Interviewer: The target is a Bacillus carrier domain-containing protein: MLDTNNQFIEEKITQIVREVLETNDEINKQLELSELGMDSLASINLIVELEDAFDIVFNDNELLFENFSTIENIIKQIEKLQKNKINN

The starting minibinder is: SKEEIIKQIEYLQKYYGELEVIRAGFKAELDYGKGMSEKERKKTRRLYERTEAALALFAATIAILTEILNN

In silico complex, binder last:
């Protein structure tokens, strides 16, 4: 998988996270989002926004908040689902 | 370790409690919300369904860790 594709996905995820957290700050992809005010309600909103933006559905068994705790973890979750799609 | 498992259970129980409140909020919007567009209702139902799925997963995970702790 190309590094450029990962940077595109990372930027798209980062924008969605900024929208959910209502911030324009730069977010280190390894930063625990809870330190920026990501709570349980924000996490549920984030999951739905990501599903809409990437046209995916996260598996029920992946809905532990640690899977969405950092941008890096969110990238991993989305890449897993996109790898399974036929048009990739 | 046993201490790490206890901490993990406590962490999950906290989020489970928060998710129960969140679920109740979405349910109330669906049952009693006025003036919701169809788009807004579909999004709220989606949020409710994802919250239900997360609750089920957290409960199952807590049960597994509790069994590990007690055996």
């Amino acid at each position: 998988m190309l590094d450029t594709n990962n940077q595109f996905i990372e930027e798209k995820i980062t924008q969605i996270v900024r929208e959910v957290l209502e911030t324009n700050d730069e977010i280190n992809k390894q930063l625990e989002l809870s330190e920026l005010g990501m709570d349980s309600l924000a996490s549920i909103n984030l999951i739905v926004e990501l599903e809409d933006a990437f046209d995916i559905v996260f598996n029920d068994n992946e809905l532990l908040f640690e899977n969405f705790s950092t941008i890096e973890n969110i990238i991993k979750q989305i890449e897993k689902l996109q790898k399974n799609k036929i048009n990739n | 370790s046993k201490e790490e498992i206890i901490k993990q259970i406590e962490y999950l129980q906290k989020y489970y409690g928060e998710l129960e409140v969140i679920r109740a909020g979405f349910k109330a919007e669906l049952d009693y919300g006025k003036g919701m567009s169809e788009k807004e209702r579909k999004k709220t139902r989606r949020l409710y369904e994802r919250t239900e799925a997360a609750l089920a997963l957290f409960a199952a995970t807590i049960a597994i860790l509790t069994e590990i702790l007690n055996n």

Where do they meet?

Designer: Two binder helices cover a hydrophobic patch formed by target L41, I44, V48, L63, L64 and F65, bordered by S40 and the acidic E49, E51, D60 and E66. All structures and binding effects here are computed, not measured.

Interviewer: The first trial is Y15V/R50L/L57H. Binder Y15 touches target F65, R50 pairs with target E51 and D60, and L57 meets target N61, L63 and L64. Does binding go down?

Designer: Yes, predicted binding falls sharply. The pose shifts, L50 finds hydrophobic contacts but no salt bridges, and V15 and H57 contribute little. Lost charge pairing may be partly responsible.

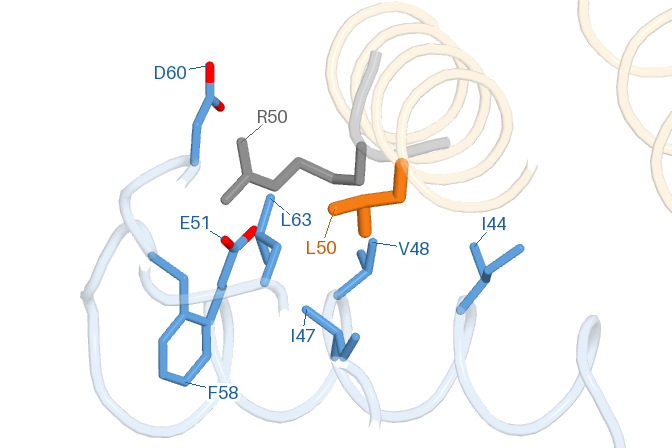
R50L near target E51 and D60, with the old side chain gray, the new orange and target residues blue. In every panel, a dashed line is a polar contact in that particular model; the discussion ignores those that don't recur across predictions.

Interviewer: Binder L47 rests on target I44, N45 and V48, beside R50's salt bridges. Could L47I/R50S boost binding?

Designer: No, it is predicted to reduce it greatly. No reliable pose emerges, so the loss of arginine is only a suspect.

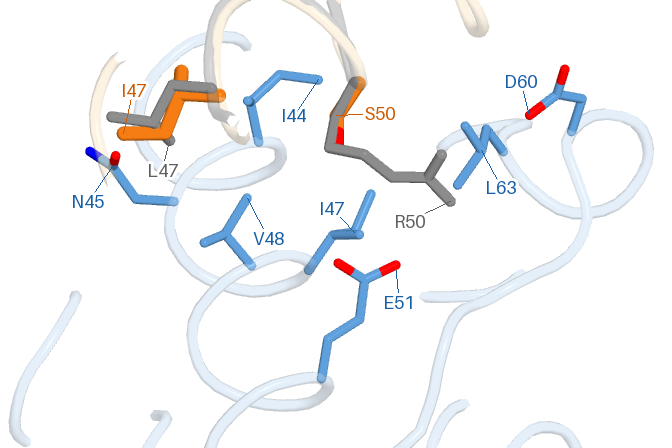
L47I/R50S near target I44, V48, E51 and D60.

Interviewer: Binder R46 contacts target V48 and E51, A53 touches target D60, and A54 grazes target I44 and L63. Does R46N/A53N/A54E bind more tightly than the start?

Designer: No, far less tightly in the prediction. Its placement is uncertain, but removing a positive charge and adding a negative one plausibly suits this acidic site poorly.

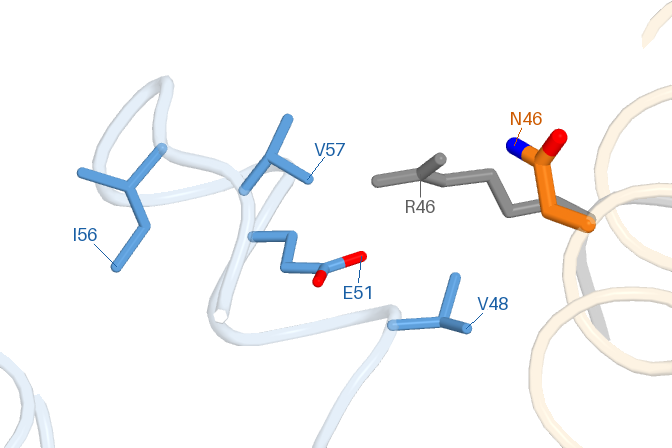
R46N laid onto the earlier pose, near target V48 and E51.

Interviewer: Binder E18 hydrogen-bonds to target S40, L19 covers target I44 and F65, and L57 reaches target L64. Would E18R/L19V/L57D make binding worse or better?

Designer: Much worse, as modelled. There is no dependable pose, though an aspartate beside the target's leucines could be costly.

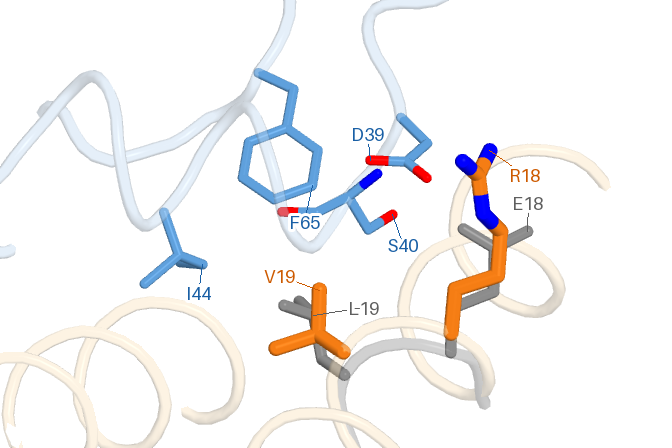
E18R/L19V laid onto the earlier pose, near target S40, I44 and F65.

Interviewer: R46V/L57M replaces partners of target E51 and L63, respectively. Is binding worse or better?

Designer: Predicted binding is worse. V46 keeps target V48 but loses the salt bridge, while M57 trades target L63 for D60. Either loss could matter.

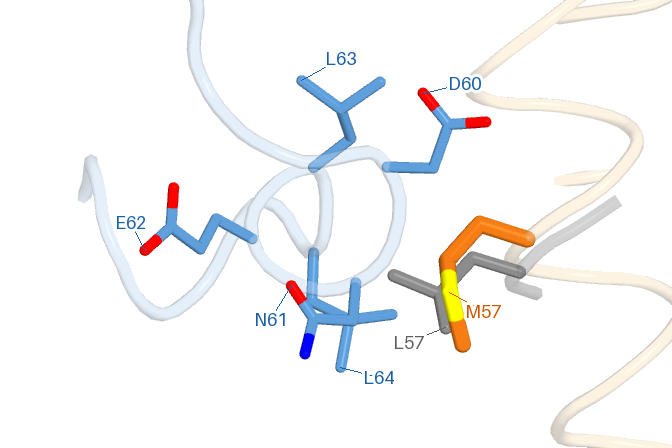
L57M near target D60, N61, L63 and L64.

Interviewer: Binder Q8 has no steady partner, and Y15 lies against target F65. After Q8K/Y15D, does binding go down?

Designer: No, it is predicted to go up, making this the current lead. K8 forms a salt bridge with target E66, and D15 hydrogen-bonds to target S40 while still touching F65. Either polar link may help secure the patch's edge.

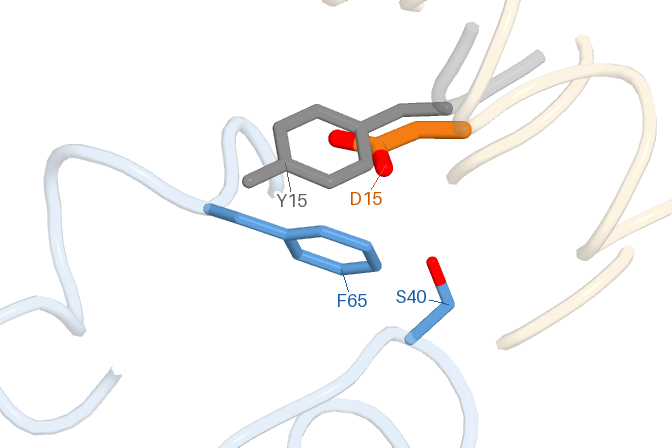
Y15D near target S40 and F65.

Interviewer: In that lead, L19 contacts target S40, I44 and F65, while F26 brushes target L41 and I44. Could L19A/F26L boost binding?

Designer: No, computed binding weakens. Neither replacement holds a steady contact, and binder D15 loses its hydrogen bond. The smaller side chains probably leave the patch less covered.

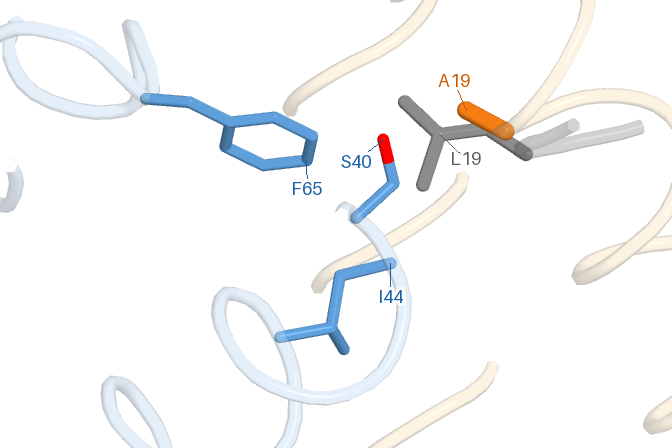
L19A near target S40, I44 and F65.

Interviewer: F26H/K43Y changes that same phenylalanine and the lysine paired with target E49. Does it bind more tightly than the current lead?

Designer: No, less tightly, by prediction. H26 has no stable contact. Y43 touches target V48 and hydrogen-bonds to E49, perhaps a poor substitute for a charge pair.

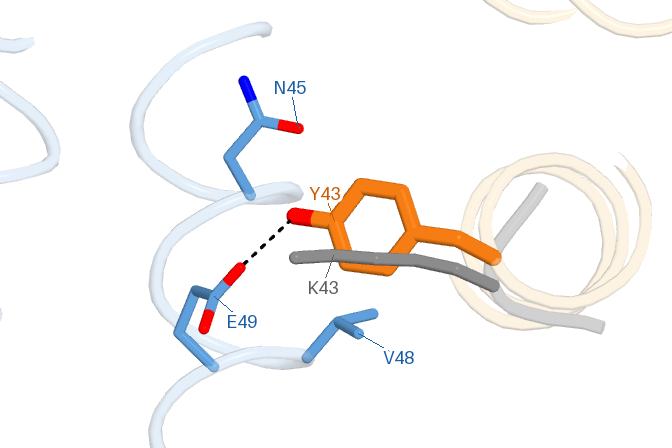
K43Y near target V48 and E49.

Interviewer: Binder D15 bonds to target S40, and L57 sits against target N61, L63 and L64. Would D15N/L57F make binding worse or better?

Designer: Worse, as modelled. N15 only skims target S40, and F57 loses target L63. Both the missing hydrogen bond and a poorly fitting ring could contribute.

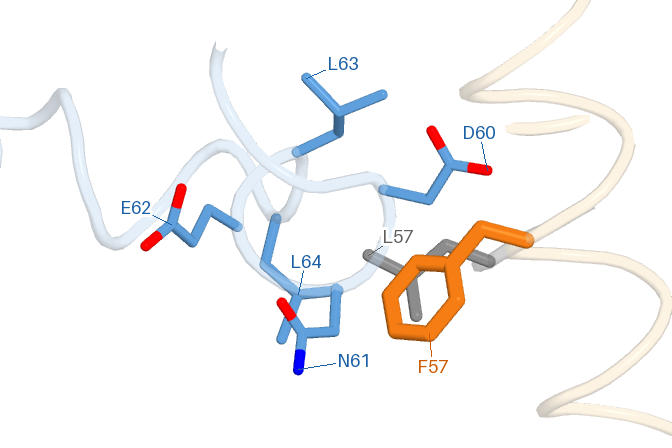
L57F near target N61, L63 and L64.

Interviewer: K8Y/L12P/L57F changes that leucine again, plus K8, paired with target E66, and L12, which grazes target L64. Is binding worse or better?

Designer: Far worse in the prediction. Y8 gives up the salt bridge, F57 again misses target L63, and binder R50 loses target D60. P12 makes no steady contact and, lacking a backbone amide hydrogen, probably disrupts the first helix.

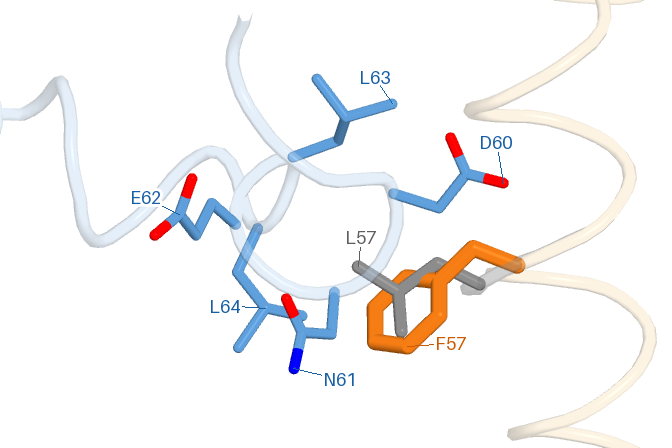
L57F near target D60, N61, L63 and L64.

Interviewer: Binder I22 touches target S40 and L41, and L47 spans target I44, N45 and V48. After I22V/L47F, does binding drop?

Designer: Yes, predicted binding drops. V22 loses target S40 and F47 loses target I44, although binder K43 gains a salt bridge to target D52. Shape seems to matter beyond hydrophobicity.

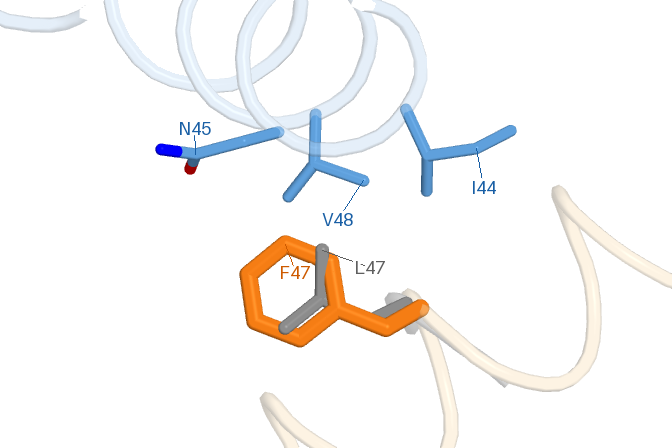
L47F near target I44, N45 and V48.

Interviewer: Binder L57 contacts target N61, L63 and L64, and binder F58 covers target L64 and F65. Could L57A/F58H boost binding?

Designer: Yes, it is predicted to, and this becomes the current lead. A57 retains only target N61, and H58 only target L64. The reduced contacts don't explain the gain.

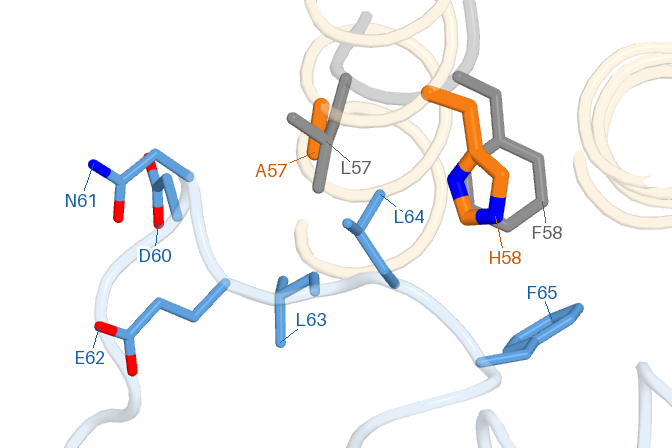
L57A/F58H near target N61, L63, L64 and F65.

Interviewer: Binder K8 pairs with target E66, and A53 touches target D60. Does K8H/A53Y bind more tightly than the current lead?

Designer: No, less tightly, as computed. H8 hydrogen-bonds to target E66 in place of the salt bridge. Y53 reaches target D60 and L63, but binder R50 loses D60 and the target F58 backbone, suggesting that the ring crowds it.

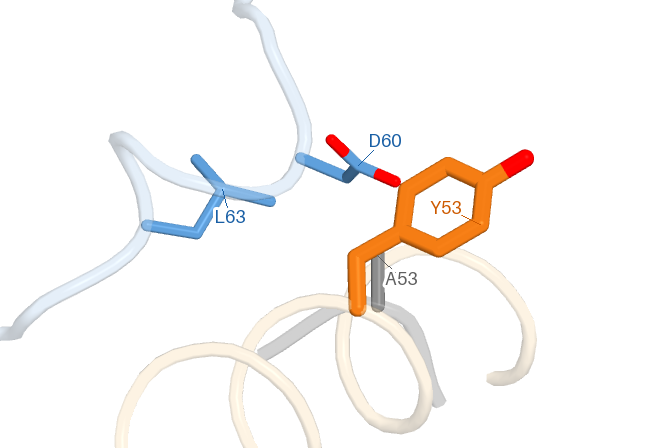
A53Y near target D60 and L63.

Interviewer: Binder L19 covers target I44 and F65, A54 grazes target I44 and L63, and A57 meets target N61. Would L19F/A54R/A57V make binding worse or better?

Designer: Much worse, by prediction. R54 hydrogen-bonds to target S43 and the L63 backbone, but F19 loses target F65 and V57 moves to target L64. Three larger side chains may overfill the interface.

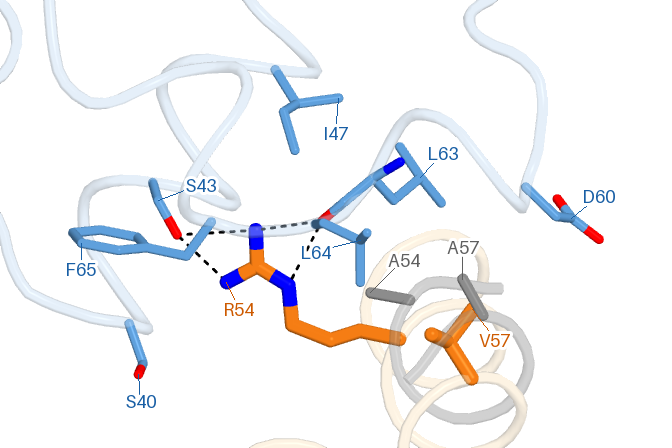
A54R/A57V near target S43, L63 and L64.

Interviewer: Binder Y11 and E67 lack steady contacts, while E18 bonds to target S40. Is binding worse or better with Y11S/E18D/E67V?

Designer: Predicted binding is better, so this is now the current lead. D18 keeps the bond, S11 and V67 stay unengaged, and binder H58 gains a hydrogen bond to the target L63 backbone. The binder may seat better, though no single mutation can be credited.

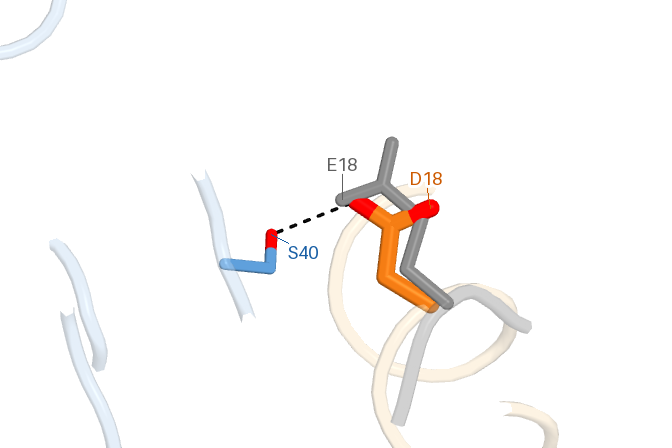
E18D beside target S40.

Interviewer: L47Q/H58Y replaces that histidine and the leucine on target I44, N45 and V48. Does binding go down?

Designer: No, it stays about level in the prediction, and the current lead stands. Q47 hydrogen-bonds to target N45 and keeps V48, while Y58 keeps target L64 and bonds to the F65 backbone. The new contacts may offset those lost.

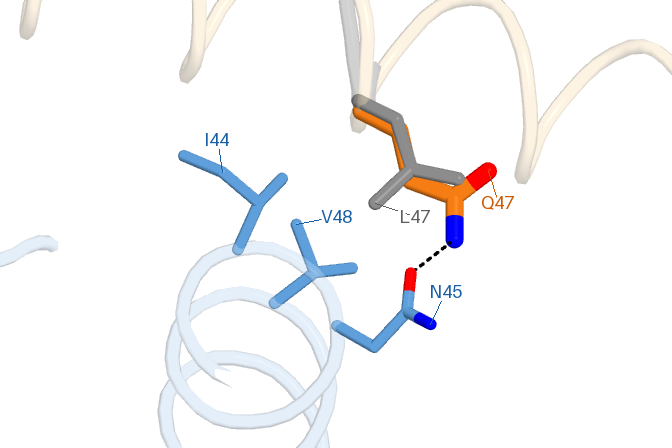
L47Q near target I44, N45 and V48.

Interviewer: Binder K43 pairs with target E49, R50 holds target E51, D60 and the F58 backbone, and A57 touches target N61. Could K43V/R50K/A57I boost binding?

Designer: No, it is expected to reduce it. V43 disengages, and K50 keeps only target E51 among those polar partners. I57 adds packing, but binder H58 loses its backbone bond. Lysine probably cannot bridge several partners as arginine's broad tip does.

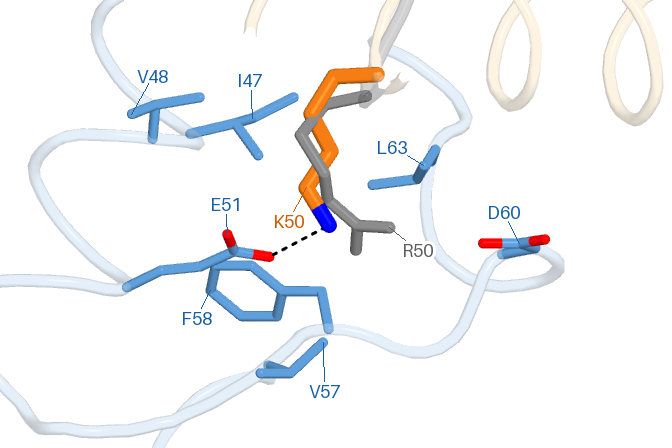
R50K near target E51, F58 and D60.

Interviewer: Binder K7, E10 and I64 have no lasting target contacts. Does K7A/E10A/I64E bind more tightly than the current lead?

Designer: No, about as tightly, as modelled, so it isn't kept. The replacements also stay off the target, which likely explains the tie.

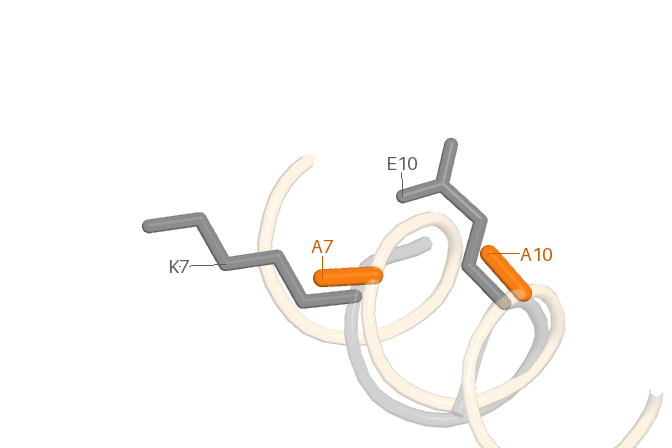
K7A/E10A, with no target residue close enough to draw.

Interviewer: Binder L19 rests on target I44 and F65, and R50 bridges target E51 and D60. Would L19W/R50H make binding worse or better?

Designer: Far worse, by prediction, with no trustworthy pose. Tryptophan may be too bulky, and histidine too short and weakly charged.

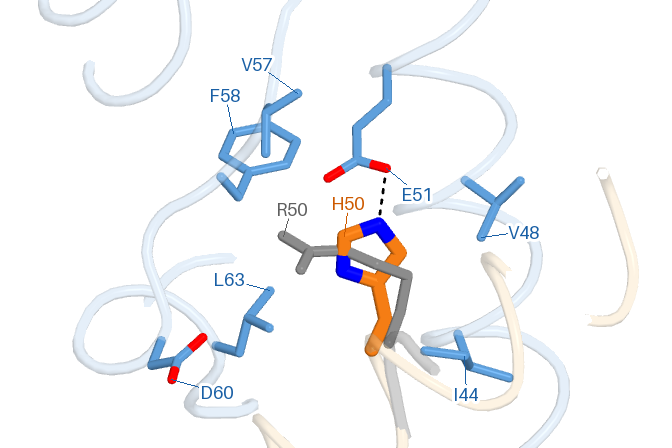
R50H near target E51, F58 and D60.

Interviewer: Which design is best overall?

Designer: The one carrying Q8K/Y11S/Y15D/E18D/L57A/F58H/E67V, predicted to bind far better than the start, with a confidently modelled interface: SKEEIIKKIESLQKDYGDLEVIRAGFKAELDYGKGMSEKERKKTRRLYERTEAALAAHAATIAILTVILNN

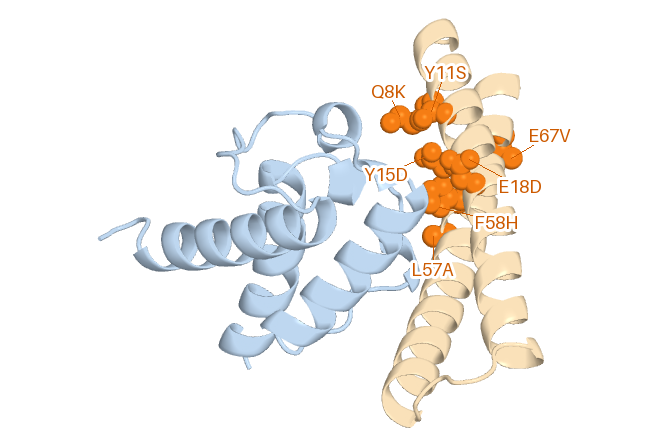
The final complex, with the target pale blue, the binder pale orange and side chains changed from the start as orange spheres.

Interviewer: What does this target want from a binder?

Designer: The predictions favor a hydrophobic center edged with positive charge. Binder L19, I22, F26 and L47 cover target L41, I44, V48 and F65, though glutamine at 47 is tolerated alongside H58Y. Binder K8, K43 and R46 pair with target E66, E49 and E51, respectively. Binder R50 ties together target E51, D60 and the F58 backbone, and every variant replacing it fares worse.

They also favor aspartates at binder positions 15 and 18, near target F65 and S40, alanines at 53, 54 and 57, and a hydrogen-bonding ring at 58. They disfavor removing those positive charges, shrinking or enlarging binder L19, crowding the alanine positions, and putting proline in the first helix. Because the mutations come in groups, each single-position preference remains an inference.